# Tuning a minibinder against Cas2

A tyrosine on a target strand meets side chains from two helices and a strand of this 84-residue minibinder. The target is the CRISPR-associated endoribonuclease Cas2. All structures and binding outcomes here are computed, not measured.

Target sequence: MYVLVVYDVAVKRIDKIRKLLKRQLNWVQNSVFEGELTSAGFEAMKKAISRVIKKDEDSVLIYKIKDEKWVNKTVIGLEKADTKNFL

Starting binder: SAEARERLDRLLEQIKVQLYAAGIARAGNEVEIEPIQPPRVTRRLAEEAERFFREVAAARSEDEVARLQENYLRAVRRVLREAQ

Computed backbone of the complex, before any changes:
């Protein structure tokens, strides 16, 4: 799956959030990261974020981009080189 | 206050990203939002954005998209006022 992650985290916790996002994702701008994740990677990232942020003070929004063409092309794309849906 | 202003700037950044994500939804990609333990205002903004994503994905014209965006921004303003 492809994700956009936007965080609104207190200054004292920003370095921790950026560090864990940078392991799997690419910085876009300001507080925005993006990239491709497996389902297992997504669940692990959610747990890591939950351990760092402070409830009712911090927020992290994950925008999950679900591509029907990507899903339908997963089998075909893995077998052929003419599909550019893998990034 | 400086803190309140900084918080508003961060909410505006979220809205900017939601407008960008609506373009992705309009292009035929499904977009879902998963909030991680958010404050209520952030959750409500995410709910309004997901409605907006579904509406622009189904829109038949750019005039309809423009009207849907105006409705979304009006809803965002209502959410922000409620959070006061």
């Amino acid at each position: 799956m492809y994700v956009l992650v936007v965080y609104d985290v207190a200054v004292k916790r920003i370095d921790k959030i950026r560090k864990l996002l940078k392991r799997q994702l690419n910085w876009v701008q300001n507080s925005v990261f993006e990239g491709e994740l497996t389902s297992a990677g997504f669940e692990a990232m959610k747990k890591a974020i939950s351990r760092v942020i402070k409830k009712d003070e911090d927020s992290v929004l994950i925008y999950k981009i679900k591509d029907e063409k990507w899903v339908n092309k997963t089998v075909i794309g893995l077998e052929k080189a003419d599909t550019k849906n893998f990034l | 206050s400086a803190e309140a202003r900084e918080r508003l700037d961060r909410l505006l950044e979220q809205i900017k990203v939601q407008l960008y994500a609506a373009g992705i939804a309009r292009a035929g990609n499904e977009v879902e939002i998963e909030p991680i333990q958010p404050p209520r205002v952030t959750r409500r903004l995410a709910e309004e954005a997901e409605r907006f994503f579904r509406e622009v994905a189904a829109a038949r014209s750019e005039d309809e998209v423009a009207r849907l965006q105006e409705n979304y921004l009006r809803a965002v303003r209502r959410v922000l006022r409620e959070a006061q």

That tyrosine is Cas2 Tyr63, and the binder's strand pairs with the backbone around it. Each mutant is made from, and compared with, the baseline: the best design so far.

## Mutant 1

True or false: p.Pro38Thr with p.Phe53Trp would favor binding? The binder's loop residue Pro38 grazes Cas2 Asp58, and its Phe53, on helix 2, rests against Cas2 Tyr63.

False; predicted binding falls sharply. No reliable complex emerges, so the effects of a looser loop and a larger ring cannot be separated.

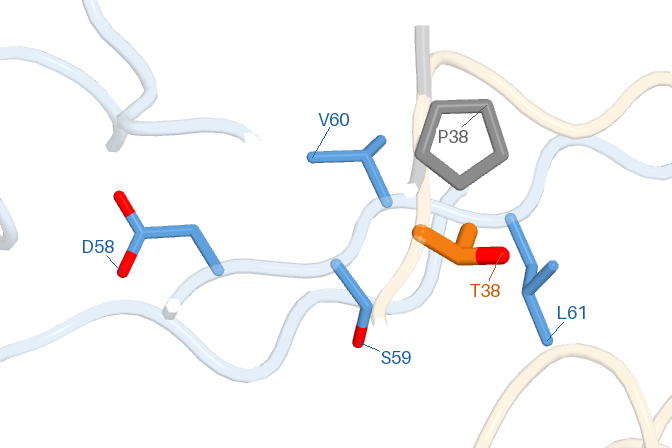
p.Pro38Thr, with the old side chain gray, the new one orange, and Cas2 Asp58 through Leu61 blue. Here and below, any dashes link polar atoms that lie close in one sampled model; only those that persist from model to model count as bonds in the text.

## Mutant 2

True or false: p.Lys16Val with p.Ile36Val makes a weaker binder? Binder Lys16, on helix 1, brushes Cas2 Gln29. On the binder's strand, Ile36 nestles among Cas2 Lys46, Ile49, Ser50, Ile53, Val60 and Ile62.

True; it is predicted to be much weaker. Val16 reaches Cas2 Thr83, while Val36 keeps its backbone hydrogen bond but packs against only Cas2 Ile49 and Ile62. An underfilled pocket may contribute, though neither change is isolated.

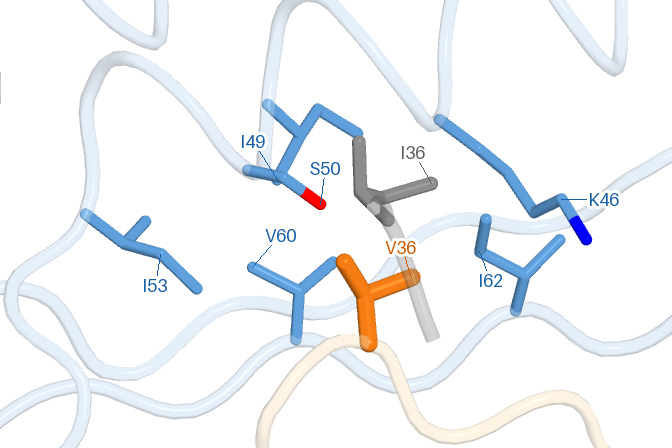
p.Ile36Val among Cas2 Lys46, Ile49, Ile53 and Ile62.

## Mutant 3

Should you prioritize p.Glu13Ala with p.Pro39Ala? Binder Glu13, on helix 1, hydrogen-bonds to Cas2 Gln29 and Asn30. In the binder's loop, Pro39 lies against Cas2 Asp56, Asp58 and Ser59.

No; expected binding drops steeply, and the binder's placement becomes uncertain. Alanine cannot make glutamate's side-chain hydrogen bonds, a plausible cost, but the loop change may also matter.

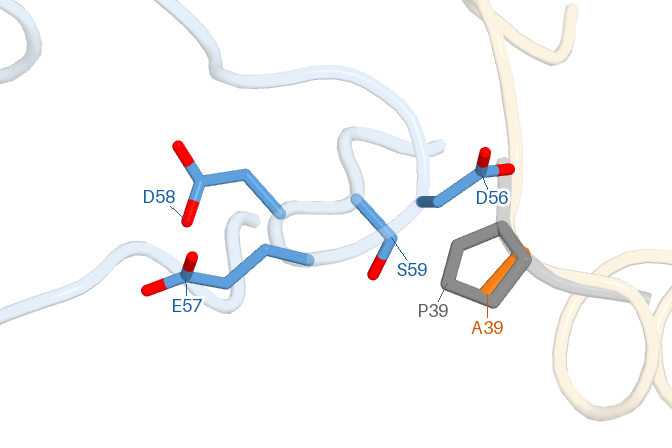
p.Pro39Ala, overlaid on the baseline pose, beside Cas2 Asp56 through Ser59.

## Mutant 4

Does p.Ile36Leu favor or disfavor binding? Binder Ile36 occupies the largely hydrophobic pocket around Cas2 Ile49 and Ile62.

It strongly disfavors predicted binding, leaving no dependable pose. Leucine matches isoleucine in size, so shape probably matters: isoleucine branches nearer the backbone, which generally suits a strand.

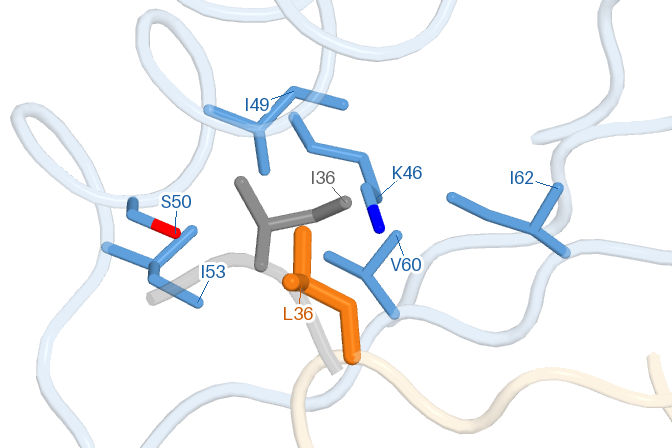
p.Ile36Leu among Cas2 Ile49, Ile53, Val60 and Ile62.

## Mutant 5

True or false: p.Pro38Arg would improve on the baseline? The binder's loop proline only skims Cas2 Asp58.

False; modelled binding is far poorer. Arg38 finds no stable partner, and binder Ile36 and Pro39 lose their packing with Cas2 Ile53 and Asp56, respectively. Pro38 may serve mainly to shape the loop.

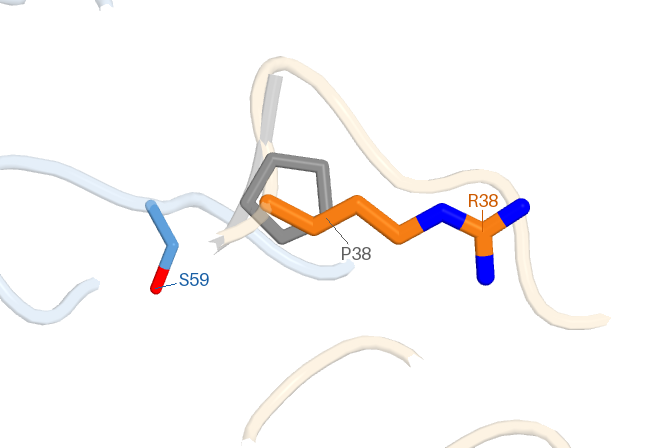
p.Pro38Arg near Cas2 Ser59, with the old binder overlaid on the new pose.

## Mutant 6

True or false: p.Glu13Asp with p.Gln37Arg weakens binding? Binder Glu13 bonds to Cas2 Gln29 and Asn30, while the binder's loop residue Gln37 lightly touches Cas2 Ile53, Lys55, Asp56 and Asp58.

True; the predicted loss is large, with no trustworthy pose. Aspartate may be too short for those hydrogen bonds, but arginine's bulk and charge could equally be responsible.

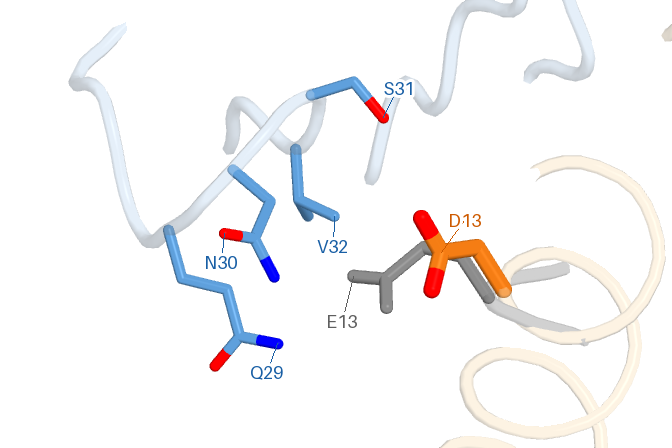
p.Glu13Asp, overlaid on the baseline pose, near Cas2 Gln29 and Asn30.

## Mutant 7

Is p.Pro39Thr worth prioritizing? Binder Pro39 sits against Cas2 Asp56, Asp58 and Ser59.

Yes; predicted binding rises, and this becomes the baseline. Thr39 only brushes that polar patch, but binder Gln14 gains packing against Cas2 Val6 and hydrogen bonds to its backbone and to Cas2 Tyr63. Some packing elsewhere is lost. Removing proline's constraint may let helix 1 settle better.

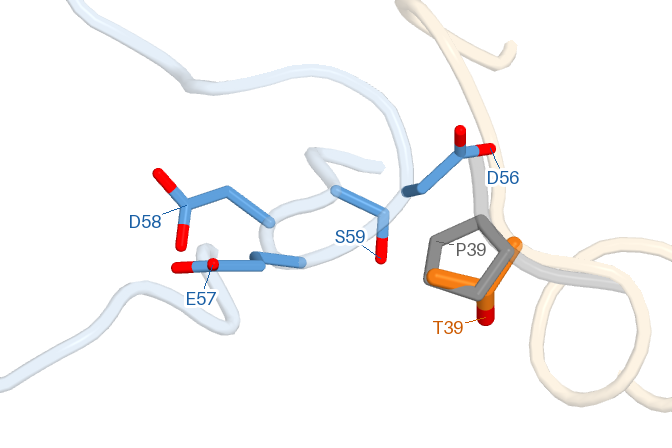
p.Pro39Thr beside Cas2 Asp56 through Ser59, with the old binder overlaid on the new pose.

## Mutant 8

Does p.Ala21Leu help or hinder binding? Binder Ala21, on helix 1, just reaches Cas2 Tyr63.

Neither; predicted binding is about the same, so the baseline stays. Leu21 packs against Cas2 Tyr63 and Ile65, but binder Phe53 and Tyr20 lose contact with Cas2 Tyr63 and Leu4, respectively. Gains and losses may cancel.

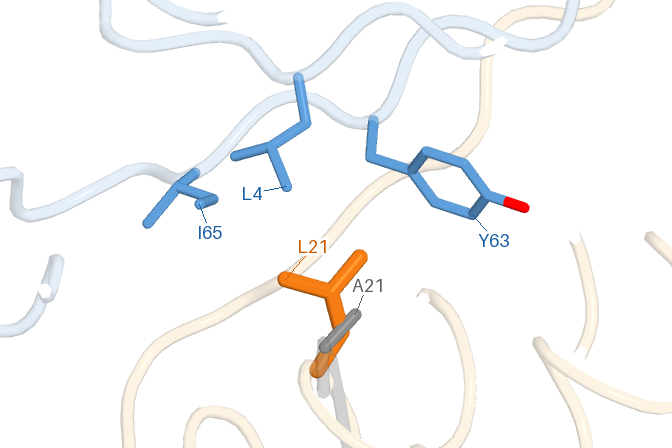
p.Ala21Leu near Cas2 Leu4, Tyr63 and Ile65.

## Mutant 9

True or false: p.Glu32Gln with p.Ile36Val would favor binding? On the binder's strand, Glu32 forms salt bridges with Cas2 Lys64 and Lys66, while binder Ile36 contacts Cas2 Lys46, Ile49, Val60 and Ile62.

False; computed binding declines. Backbone pairing survives at both positions, but neutral Gln32 loses the salt bridges, and Val36 trades Cas2 Lys46 for Ser50 and Ile53. Lost charge pairing is a plausible cause, though valine may contribute.

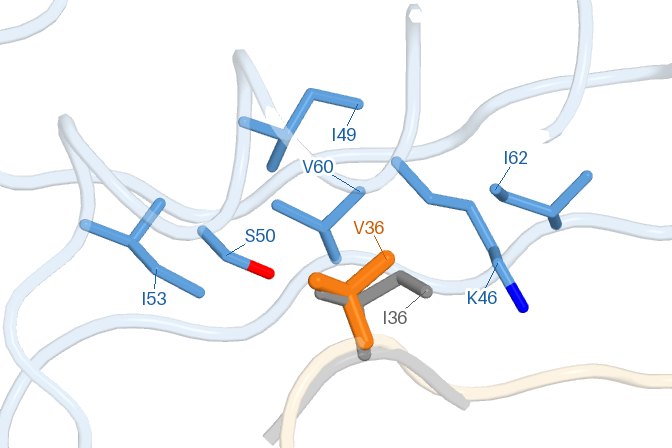
p.Ile36Val among Cas2 Lys46, Ser50, Ile53 and Val60.

## Mutant 10

True or false: p.Arg10Lys with p.Asn29Lys makes a weaker binder? Binder Arg10, on helix 1, forms a salt bridge with Cas2 Asp8. The binder's loop residue Asn29 touches Cas2 Asp67 and Trp70.

True; predicted binding is much weaker, and the pose is unresolved. Lys10 may poorly mimic arginine's forked tip, or Lys29 may be repelled by nearby Cas2 Lys69.

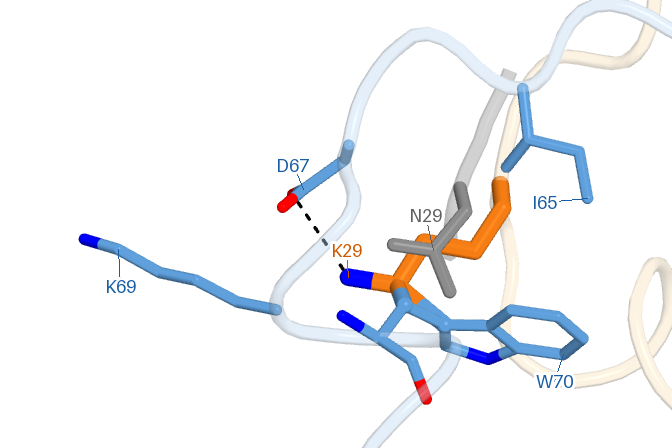
p.Asn29Lys near Cas2 Asp67, Lys69 and Trp70.

## Mutant 11

Should you prioritize p.Arg10Gln with p.Val76Lys? Binder Arg10 pairs with Cas2 Asp8, and binder Val76, on helix 3, meets Cas2 Phe86.

No; expected binding falls far, with no credible complex. One change removes a salt bridge's positive charge and the other puts charge at a hydrophobic contact. Either could be costly.

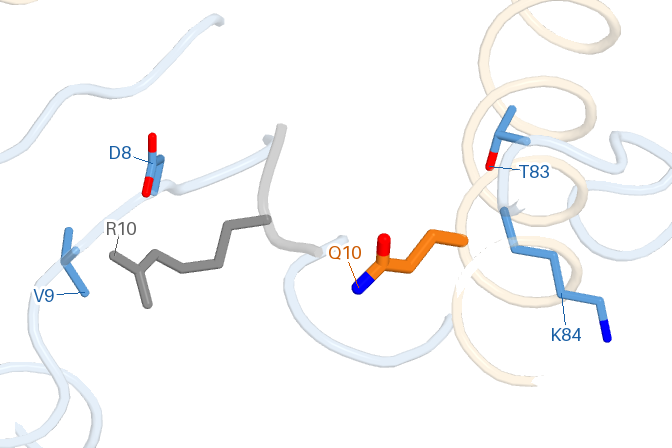
p.Arg10Gln, overlaid on the baseline pose, near Cas2 Asp8, Thr83 and Lys84.

## Mutant 12

Does p.Gln18Glu favor or disfavor binding? Binder Gln18, on helix 1, rests against Cas2 Tyr63 and hydrogen-bonds to it.

It heavily disfavors modelled binding. Glu18 keeps both contacts, but binder Glu13 loses its hydrogen bond to Cas2 Asn30, as does binder Gln14 to the Cas2 Val6 backbone. A partly buried charge may unsettle the helix's fit.

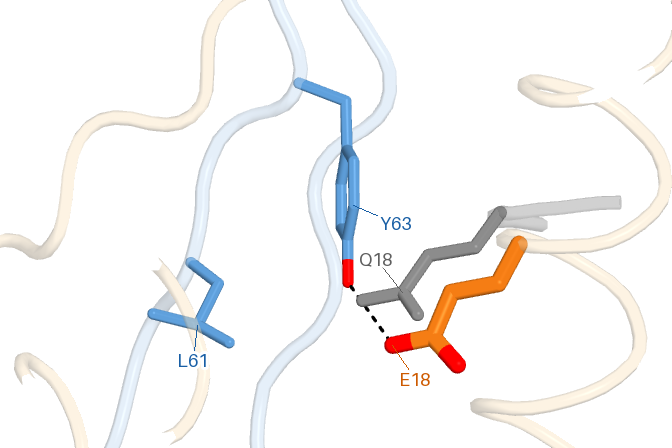
p.Gln18Glu beside Cas2 Leu61 and Tyr63.

## Mutant 13

True or false: p.Leu12Asp with p.Lys16Leu would improve on the baseline? On helix 1, binder Leu12 lies against Cas2 Phe86, and binder Lys16 grazes Cas2 Ala81 and Thr83.

False; predicted binding is far worse, and no pose is reliable. Aspartate is probably a poor partner for the phenylalanine ring, although its effect is not isolated.

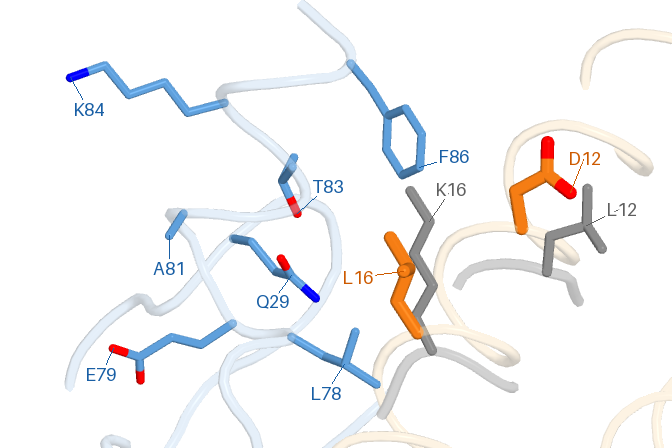
p.Leu12Asp and p.Lys16Leu near Cas2 Leu78, Ala81, Thr83 and Phe86.

## Mutant 14

True or false: p.Leu12Ile weakens binding? Binder Leu12 makes a hydrophobic contact with Cas2 Phe86.

True; computed binding weakens. Ile12 only skims that ring, and neighboring Glu13 loses contacts with Cas2 Asn30 and Val32. Leucine's shape likely suits both the helix and the ring better.

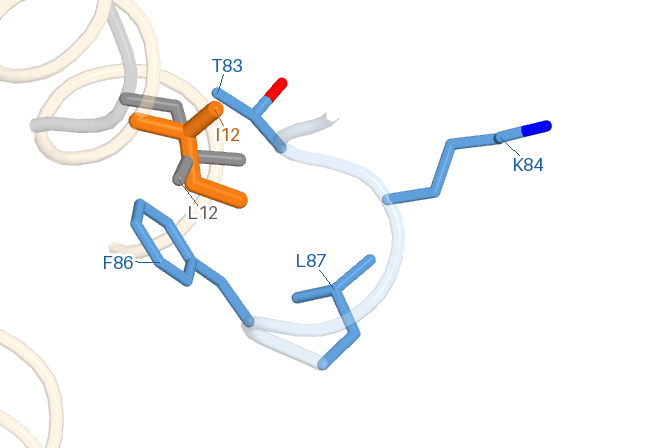
p.Leu12Ile near Cas2 Phe86 and Leu87.

## Mutant 15

Does p.Ile33Val deserve priority? On the binder's strand, Ile33 contacts Cas2 Leu61 and Tyr63.

No; predicted binding drops sharply. Val33 retains only the tyrosine contact, the binder shifts, and its Gln14 loses hold of Cas2 Val6. Isoleucine's extra carbon may help seat the whole interface.

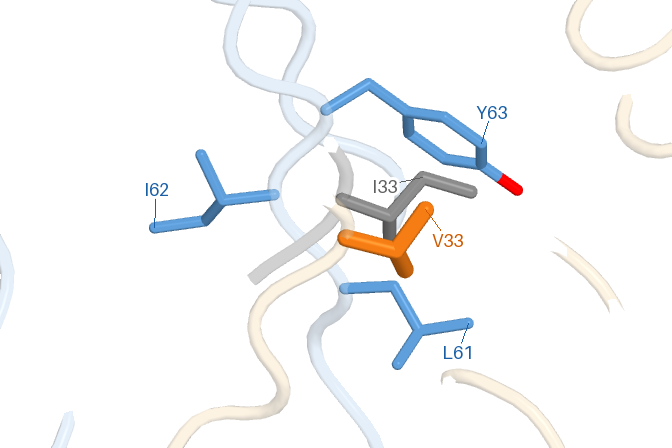
p.Ile33Val beside Cas2 Leu61, Ile62 and Tyr63.

## Mutant 16

Does p.Gln37Gly with p.Val65Leu help or hinder binding? Binder Gln37 now touches Cas2 Ile53 and hydrogen-bonds to the Cas2 Ser50 backbone. Binder Val65, on helix 3, has no consistent target contact.

It helps; predicted binding improves, and both changes join the baseline. Gly37 makes only glancing contacts and Leu65 no lasting ones, while binder Lys16 and Tyr20 gain packing with Cas2 Leu78 and Gly77, respectively. A more flexible loop or better internal packing could explain this, but neither change is tested alone.

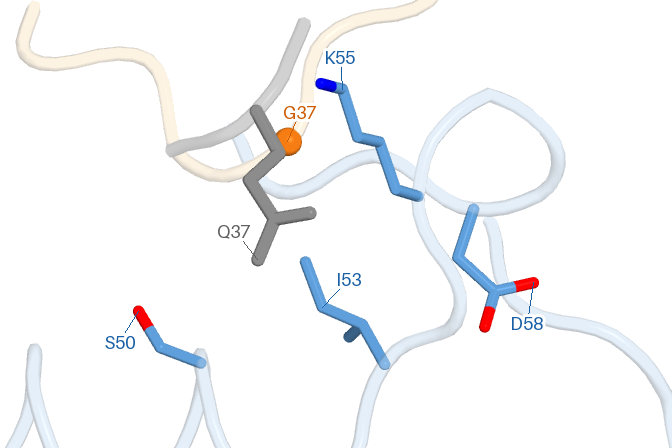
p.Gln37Gly near Cas2 Ser50, Ile53, Lys55 and Asp58.

## Mutant 17

True or false: p.Leu11Glu with p.Val17Met would favor binding? On helix 1, binder Leu11 brushes Cas2 Asp8, while binder Val17 is surrounded by Cas2 Leu4, Val6, Val32, Tyr63 and Leu78.

False; expected binding falls steeply, leaving the pose uncertain. Methionine may overfill the pocket, or glutamate may repel Cas2 Asp8.

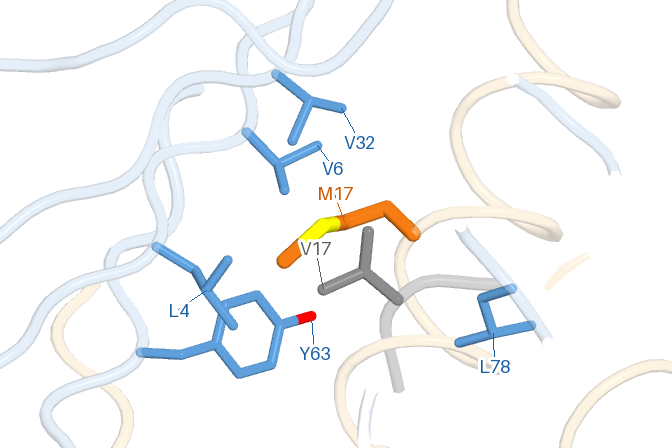
p.Val17Met among Cas2 Leu4, Val6, Val32, Tyr63 and Leu78.

## What Cas2 wants from a binder

Mutant 16 has the best predicted binding, carrying p.Gln37Gly, p.Pro39Thr and p.Val65Leu relative to the start.

Final binder: SAEARERLDRLLEQIKVQLYAAGIARAGNEVEIEPIGPTRVTRRLAEEAERFFREVAAARSEDELARLQENYLRAVRRVLREAQ

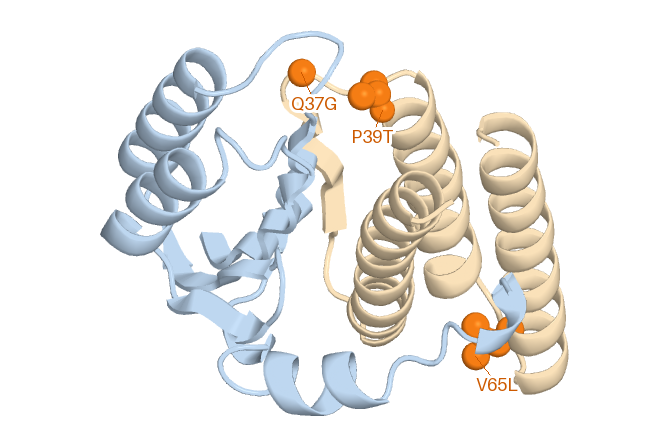
The final complex, with Cas2 pale blue, the binder pale orange, and side chains that differ from the start as orange spheres.

The predictions favor a binder strand paired with the Cas2 backbone from Val60 to Lys66. They prefer isoleucine at binder positions 33 and 36, and the best design keeps glutamates at 32 and 34 facing target lysines.

On helix 1, the favored design places compact Val17 in a hydrophobic pocket, neutral Gln18 against Cas2 Tyr63, and Leu12 against Cas2 Phe86. Binder Arg10, Glu13 and Gln14 supply a salt bridge and hydrogen bonds, though neither they nor Val17 are tested individually.

In the binder's loop, the predictions favor proline at 38, threonine at 39, and glycine at 37 when accompanied by Leu65 on helix 3. They argue against negative charge at binder position 18 and, less certainly, against charges facing Cas2 Phe86. Extra bulk at binder position 21 brings no predicted gain, and even conservative swaps at 12, 33 and 36 weaken predicted binding.